Our target is a rubrerythrin diiron-binding domain-containing protein from Synergistales.

Target sequence: MSIVLSAADVFSAAVLLEERGARFYSESAARFRGEEKKLLSGLASMERTHAERFRTILDGLSRSTGEEADPESQAYLKTLTEDRIFTEAVTPDEGDTFPGILEKAITVEKNSVFFYTAVKDTLASKMDGADIDRLIREEIGHFQSLTDALQRWRELKGKA

Starting minibinder sequence: MDPIIKRLVAVLKKMYDNVEDPEAKEAIKKYYDKLSEGGDEAFDEISDEEIDALKDKYPDLYVQLIIHRSEWRLYKEKKAQ

Co-folded model of the target and the binder:
């Protein structure tokens, strides 16, 4: 008995993940000032824009095909994402330093890449794979950018 | 072209190719052209205020510019030692 995921299921999960990512970054940004706040606020804005883009895709699927996210598939995806992406280990804490927040963000992006790769592998049809591939490439890009930011922050503080 | 600038130019090209909104493409192209054509010091001519103005409308572009600006400044500090 395999779960078969539709494009609607995947983009619905993507909206959820991007919205939760936006909350992660905006709540984190409130705890910092200066350049650290600028980066975290920018990441929050980026996640909101991505969520809106995916919601538009999802709404278009509903209008043109009647396809909607299946509640049982959504419950499965929600459970999987909560156990794999936004785990307790990456939950922001009041005591987190800026590099600590970046480490958590990097872990979230890495977990997201794994999640979308695994989801792509379970799709019944390959015809929507290009959209999923684009999503995976964006998440890899986020991982790389955050890794560069953390390295930069450490080098700056090491000089001070 | 310095490796830091080359990396940013490559990222901007990927963003340009992946974005469909013509206004967003134009915003990205502005920085791609400036950095590709202007040599390494062209990045210094872009003010922090100009970059900061991108945050709400072009956050993906903003994030890439501030990441690479931080790396660029660190590199120039090390080079001046």
């Amino acid at each position: 008995m395999s779960i078969v995921l539709s494009a609607a299921d995947v983009f619905s999960a993507a909206v959820l993940l991007e919205e939760r990512g936006a909350r992660f970054y905006s709540e984190s940004a409130a705890r910092f000032r200066g350049e650290e706040k600028k980066l975290l606020s920018g990441l929050a804005s980026m996640e909101r824009t991505h969520a809106e883009r995916f919601r538009t895709i999802l709404d278009g699927l509903s209008r043109s095909t009647g396809e909607e996210a299946d509640p049982e598939s959504q419950a499965y995806l929600k459970t999987l994402t909560e156990d794999r992406i936004f785990t307790e280990a990456v939950t922001p804490d009041e005591g987190d330093t800026f590099p600590g927040i970046l480490e958590k963000a990097i872990t979230v992006e890495k977990n997201s890449v794994f999640f979308y790769t695994a989801v792509k592998d379970t799709l019944a049809s390959k015809m929507d794979g290009a959209d999923i591939d684009r999503l995976i490439r964006e998440e890899i890009g986020h991982f790389q950018s955050l890794t560069d930011a953390l390295q930069r922050w450490r080098e700056l503080k090491g000089k001070a | 072209m310095d490796p830091i600038i080359k990396r940013l130019v490559a990222v901007l090209k990927k963003m340009y190719d992946n974005v469909e909104d013509p206004e967003a493409k134009e915003a990205i192209k502005k920085y791609y052209d400036k950095l590709s054509e202007g040599g390494d010091e062209a990045f210094d001519e872009i003010s922090d205020e100009e970059i900061d103005a991108l945050k709400d409308k072009y956050p993906d572009l903003y994030v890439q510019l501030i990441i690479h600006r931080s790396e660029w400044r660190l590199y120039k500090e090390k080079k001046a030692q």

Nothing here rests on binding measurements; every structure and every outcome is predicted.

## Candidate 1

We begin with R7F/R73Y, which the calculation strongly disfavors. Originally, R7 in the binder's first helix grazes target D148, and R73 in its fifth grazes target E35. With aromatic rings there, the binder cannot be placed reliably. Losing positive charge near these acids may matter, but we cannot separate the replacements.

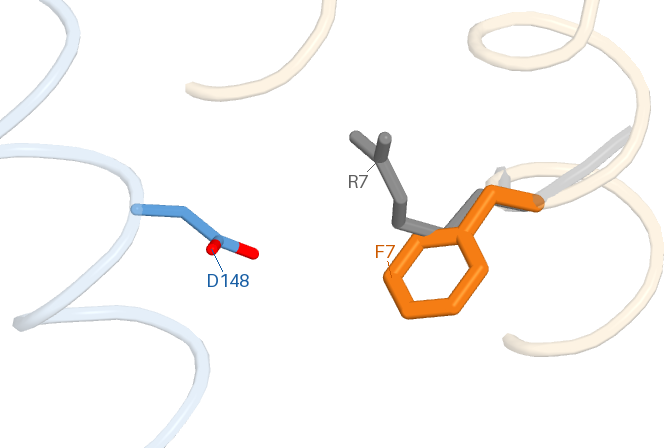
R7F overlaid on the earlier pose near target D148, with the old side chain gray, the new one orange and target residues blue. Here and below, any dashes link polar atoms that lie close in one sampled model; a bond that most other predictions lack is treated as absent in the text.

## Candidate 2

Y62F/E71D is also heavily disfavored. On the binder's fifth helix, Y62 lies against target K38 and G42, and E71 against target R152. We remove a hydroxyl and shorten an acid, and are left without a trustworthy complex to inspect.

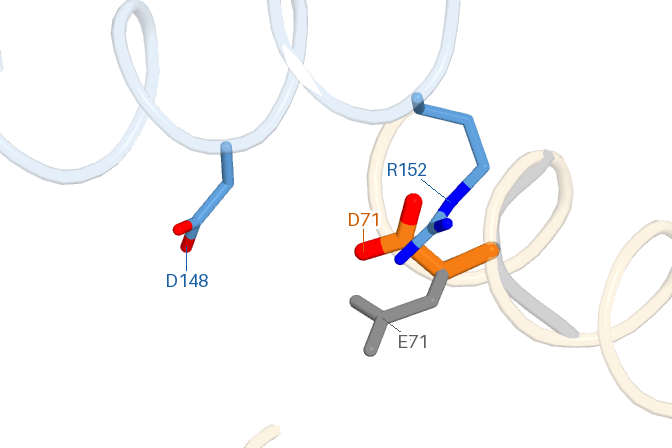
E71D overlaid on the earlier pose, with target D148 and R152.

## Candidate 3

The calculation is essentially indifferent to S70T/E77S. Binder S70 only brushes target E35, whereas threonine hydrogen-bonds to that residue's backbone and reaches target L39 and F98. Binder position 77 has no lasting partner either way. The added contacts bring no net gain, so we keep the starting design as the baseline.

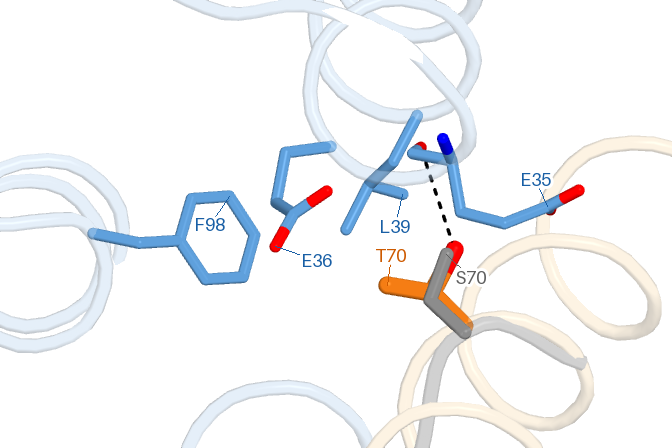
S70T in the new pose, with target E35, E36, L39 and F98.

## Candidate 4

E71D/L74A is strongly disfavored. It shortens the side chains that meet target R152 and L156, and no dependable binding arrangement emerges. Both candidates containing E71D fare badly, suggesting that glutamate's reach matters, although neither isolates it.

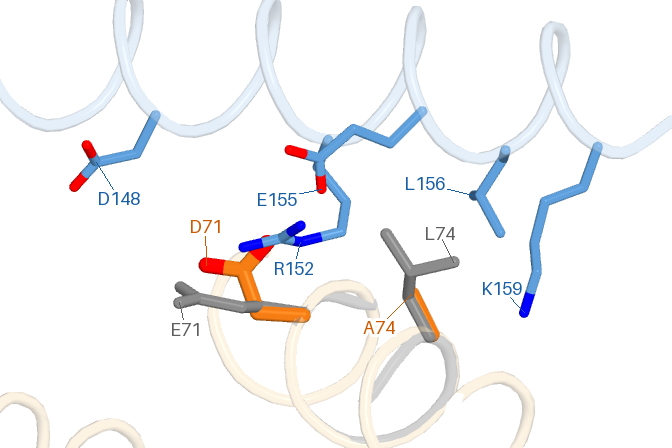
E71D/L74A overlaid on the earlier pose, near target R152 and L156.

## Candidate 5

Y62F/L74I is favored by the calculation and becomes the baseline. Phenylalanine still rests on target K38 and G42, and isoleucine on target L156. Elsewhere, binder R69 gains a salt bridge to target E35, while approaching the like-charged target K38. We cannot assign the credit, but F62 is tolerated here, which adds to our suspicion of E71D.

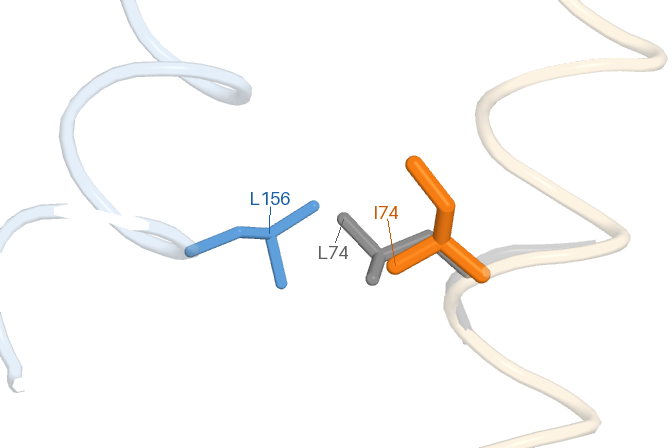
L74I in the new pose, beside target L156.

## Candidate 6

Next comes D56S, disfavored by a wide margin. In the binder's fourth helix, D56 makes only glancing contact with target S45, and serine makes none that persists. So small a change in contacts does not explain so large a penalty.

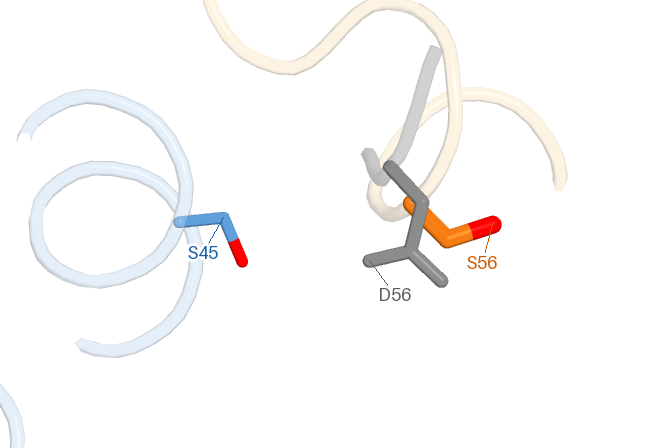
D56S and target S45.

## Candidate 7

The calculation strongly disfavors I66K. Binder I66, on the fifth helix, sits against target L39; with lysine, the binder's placement becomes uncertain. The likely problem is the cost of burying a charge against a hydrophobic side chain.

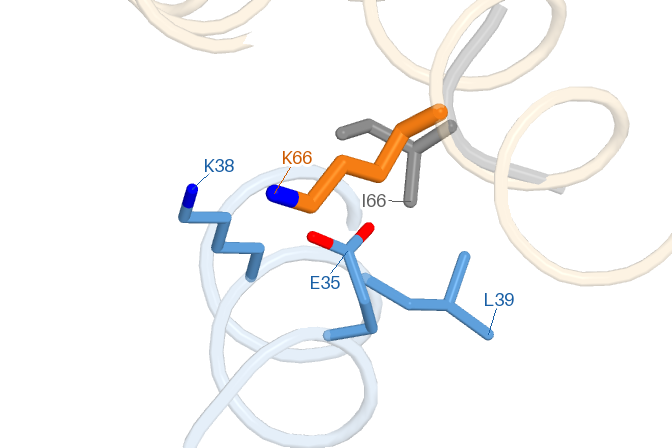
I66K overlaid on the earlier pose, with target E35, K38 and L39.

## Candidate 8

N18D/S70I is favored, and we carry both replacements forward. In the binder's first helix, the hydrogen bond from N18 to target R137 becomes a salt bridge from D18. Meanwhile, I70 settles against target E35, L39 and F98, where serine merely skimmed E35. Charge pairing and hydrophobic burial could each help, even though binder R69 loses its salt bridge. Recall that threonine reaches the same patch without a net gain, so touching it may not be enough.

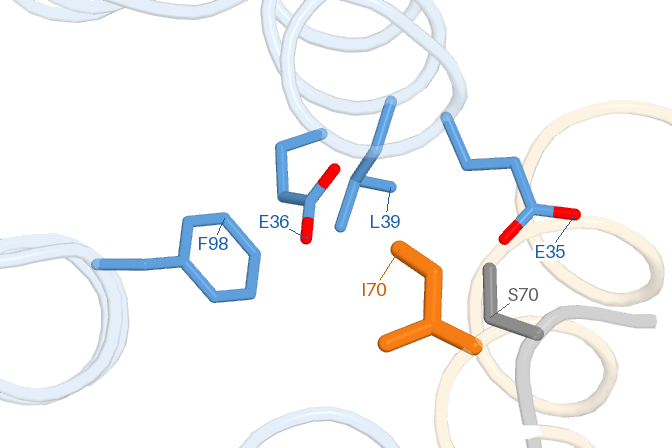
S70I among target E35, E36, L39 and F98.

## Candidate 9

R7F/I70M is sharply disfavored. Binder R7 now forms a salt bridge with target D148, which phenylalanine cannot replace. Methionine keeps isoleucine's partners and adds target E36. The lost bridge is the more obvious suspect, especially given our first candidate, though the more flexible methionine may also carry a cost.

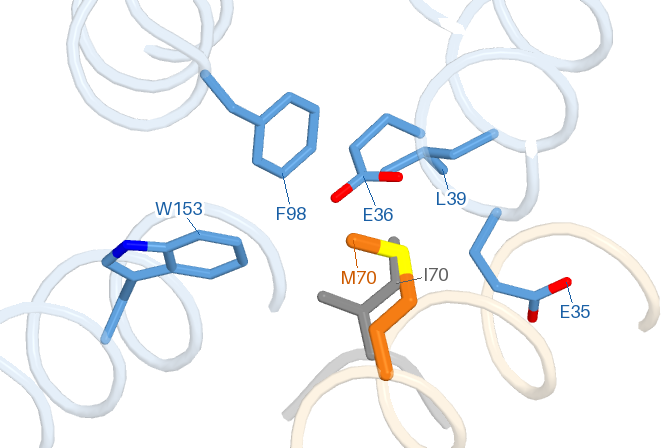
I70M with target E35, E36, L39, F98 and W153.

## Candidate 10

The calculation favors H68F, which joins the baseline. Both rings, on the binder's fifth helix, scarcely reach target S145. The changes appear nearby: binder Q64 gains a hydrogen bond to the backbone of target G141, and binder R73 a salt bridge to target E36. Perhaps phenylalanine adjusts how the helix sits; its own contacts do not account for the gain.

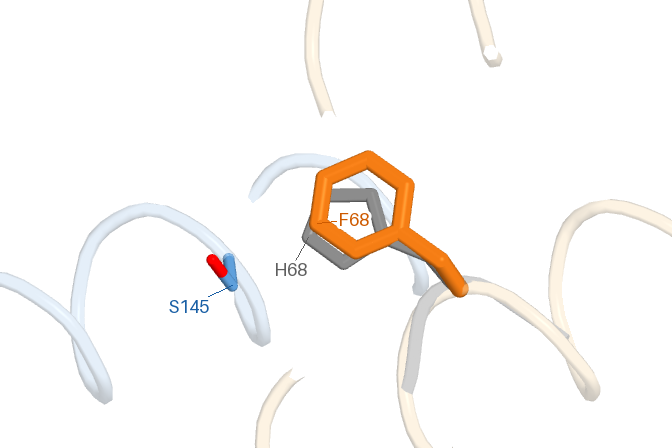
H68F beside target S145.

## Candidate 11

R7V/E20P is disfavored. Valine gives up the salt bridge to target D148. Proline, in a binder loop, still touches target R134 but cannot pair with its charge as E20 does. The bridge from binder D18 to target R137 goes too, so the penalty plausibly reflects lost charge pairing along this target helix.

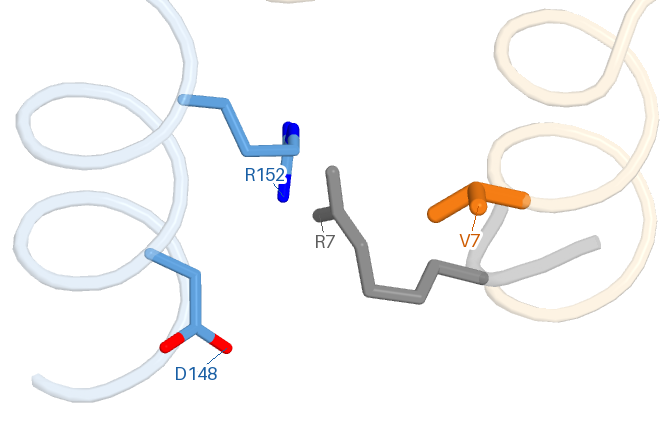
R7V with target D148 and R152.

## Candidate 12

I74Q comes out about level, and the baseline stays. Binder I74 lies against target W153 and L156; glutamine leaves L156 but stays on W153 and hydrogen-bonds to it. A polar interaction may be compensating for lost hydrophobic contact.

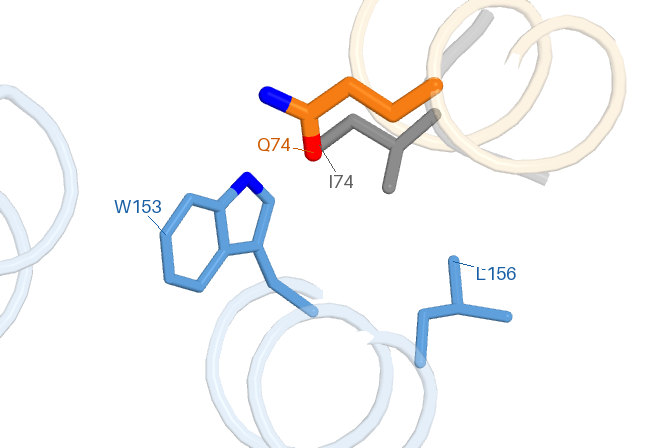
I74Q with target W153 and L156.

## Candidate 13

I67V is neither favored nor disfavored, so we retain isoleucine. On the fifth helix, the smaller valine keeps target L39 and S145 but no longer reaches L146. That last contact appears dispensable.

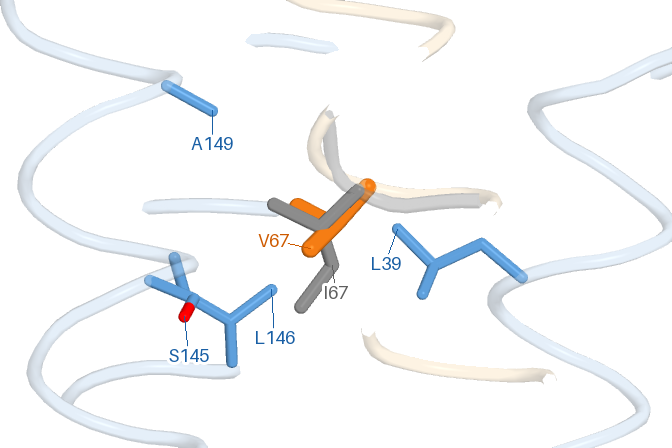
I67V with target L39, S145, L146 and A149.

## Candidate 14

I4P is heavily disfavored by the calculation. Binder I4 leans on target R152, while proline has no stable partner. The bridge from binder R7 to target D148 also disappears. Proline lacks a backbone amide hydrogen and restricts backbone geometry, so it may disturb the first helix as well as remove a contact.

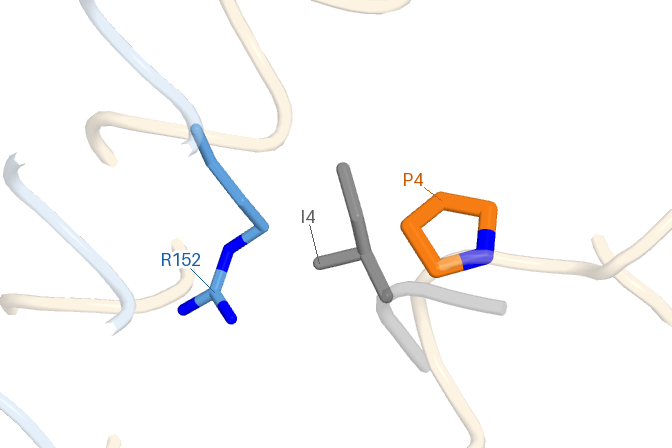
I4P beside target R152.

## Candidate 15

Now P59W/F62W, which is strongly disfavored. In the baseline, P59 meets target M46 and F62 meets target K38. The tryptophans spread further: W59 adds target G42, L43, E138 and a hydrogen bond to H142, and W62 adds target L39 and G42. But notice that binder D18 loses its bridge to target R137. The extra bulk may compromise the fit elsewhere.

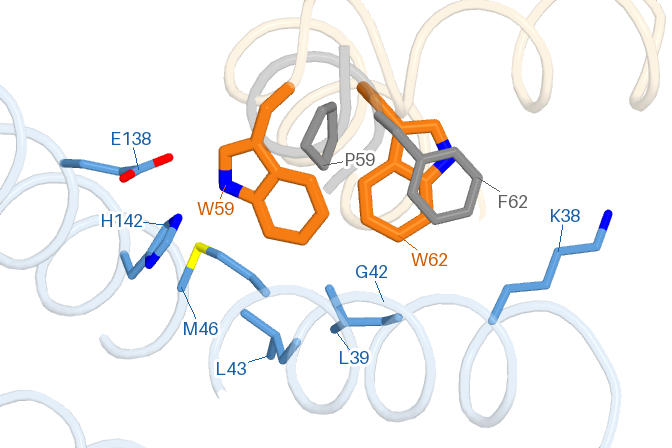
P59W/F62W with target K38, L39, G42, L43, M46, E138 and H142.

## Candidate 16

The calculation disfavors D52Q/D60S. On the fourth helix, neutral Q52 loses the salt bridge to target K38. On the fifth, D60 contacts target M46 and E138 and hydrogen-bonds to H142, whereas serine hardly reaches the latter two. Binder R7 also loses its bridge to target D148. Either replacement could be responsible.

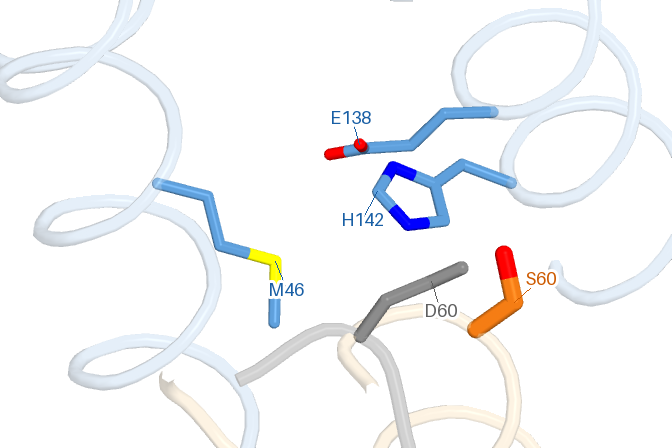
D60S with target M46, E138 and H142.

## Candidate 17

F62Y/E71R is disfavored by a large margin. Tyrosine adds a hydrogen bond to the backbone of target K38, but arginine turns a salt bridge with target R152 into an encounter between positive charges. The binder shifts, losing packing against target R134, R137 and D148. Repulsion is a reasonable explanation, though the restored hydroxyl may contribute.

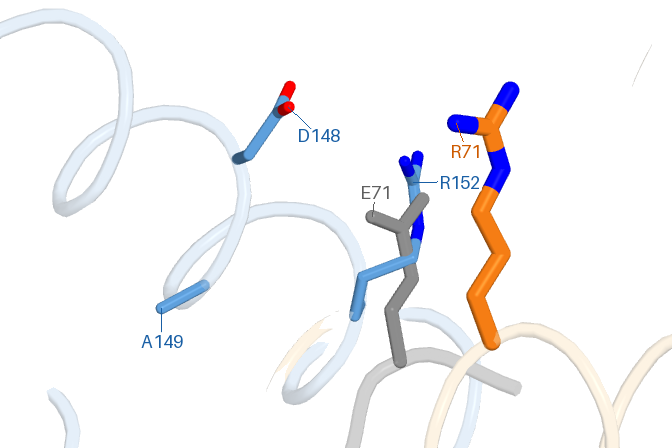
E71R with target D148, A149 and R152.

## Candidate 18

I4M/D60Q is strongly disfavored. Methionine leaves target R152 and only grazes L156. Glutamine keeps target E138 but loses M46 and the hydrogen bond to H142. As with serine, removing the binder's charge beside target E138 brings no evident reward. Aspartate's fit may outweigh that repulsion, although both tests include another replacement.

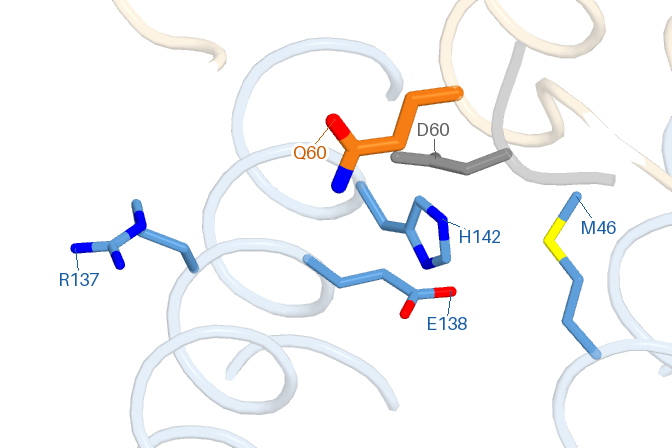
D60Q with target M46, R137, E138 and H142.

## The resulting design

Our best design is candidate 10, carrying N18D/Y62F/H68F/S70I/L74I. The calculation strongly favors it over the start and models its interface with confidence.

Final sequence: MDPIIKRLVAVLKKMYDDVEDPEAKEAIKKYYDKLSEGGDEAFDEISDEEIDALKDKYPDLFVQLIIFRIEWRIYKEKKAQ

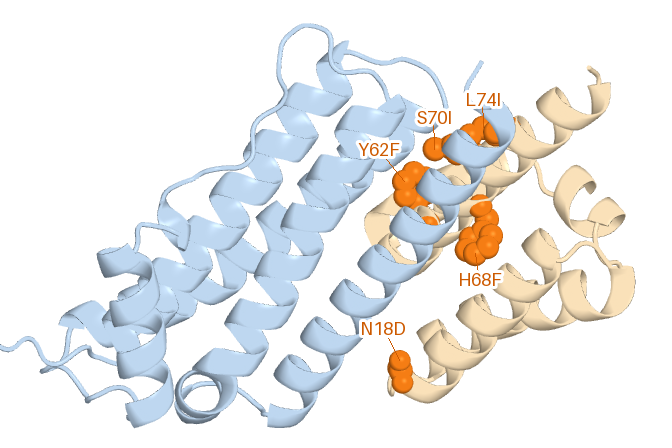
The final complex, with the target pale blue, the binder pale orange and side chains that differ from the start as orange spheres.

So what does this target want? The predictions favor a hydrophobic face on the binder's fifth helix. V63 covers target G42, L43 and M46; I66, I67 and I70 gather around target L39, with I70 reaching F98; and I74 meets target W153 and L156. Valine is tolerated at binder position 67 and glutamine at 74, while phenylalanine is preferred at 68, apparently for indirect reasons.

Around that face, the predictions favor complementary charges: binder R7 with target D148, and likewise D18 with R137, E20 with R134, D52 with K38, E71 with R152, and R73 with E35 and E36. Binder D60 and Q64 supply hydrogen bonds to target H142, G141 and S145. Much of this comes from modelled contacts and paired replacements, so individual contributions remain uncertain.

In the binder, the predictions argue directly against lysine at 66, proline at 4 and, for unclear reasons, serine at 56. Less directly, they argue against losing R7 or D60, shortening E71 or reversing its charge, and placing tryptophans at both 59 and 62. Above all, they favor hydrophobic packing that leaves the surrounding charge pairs in place.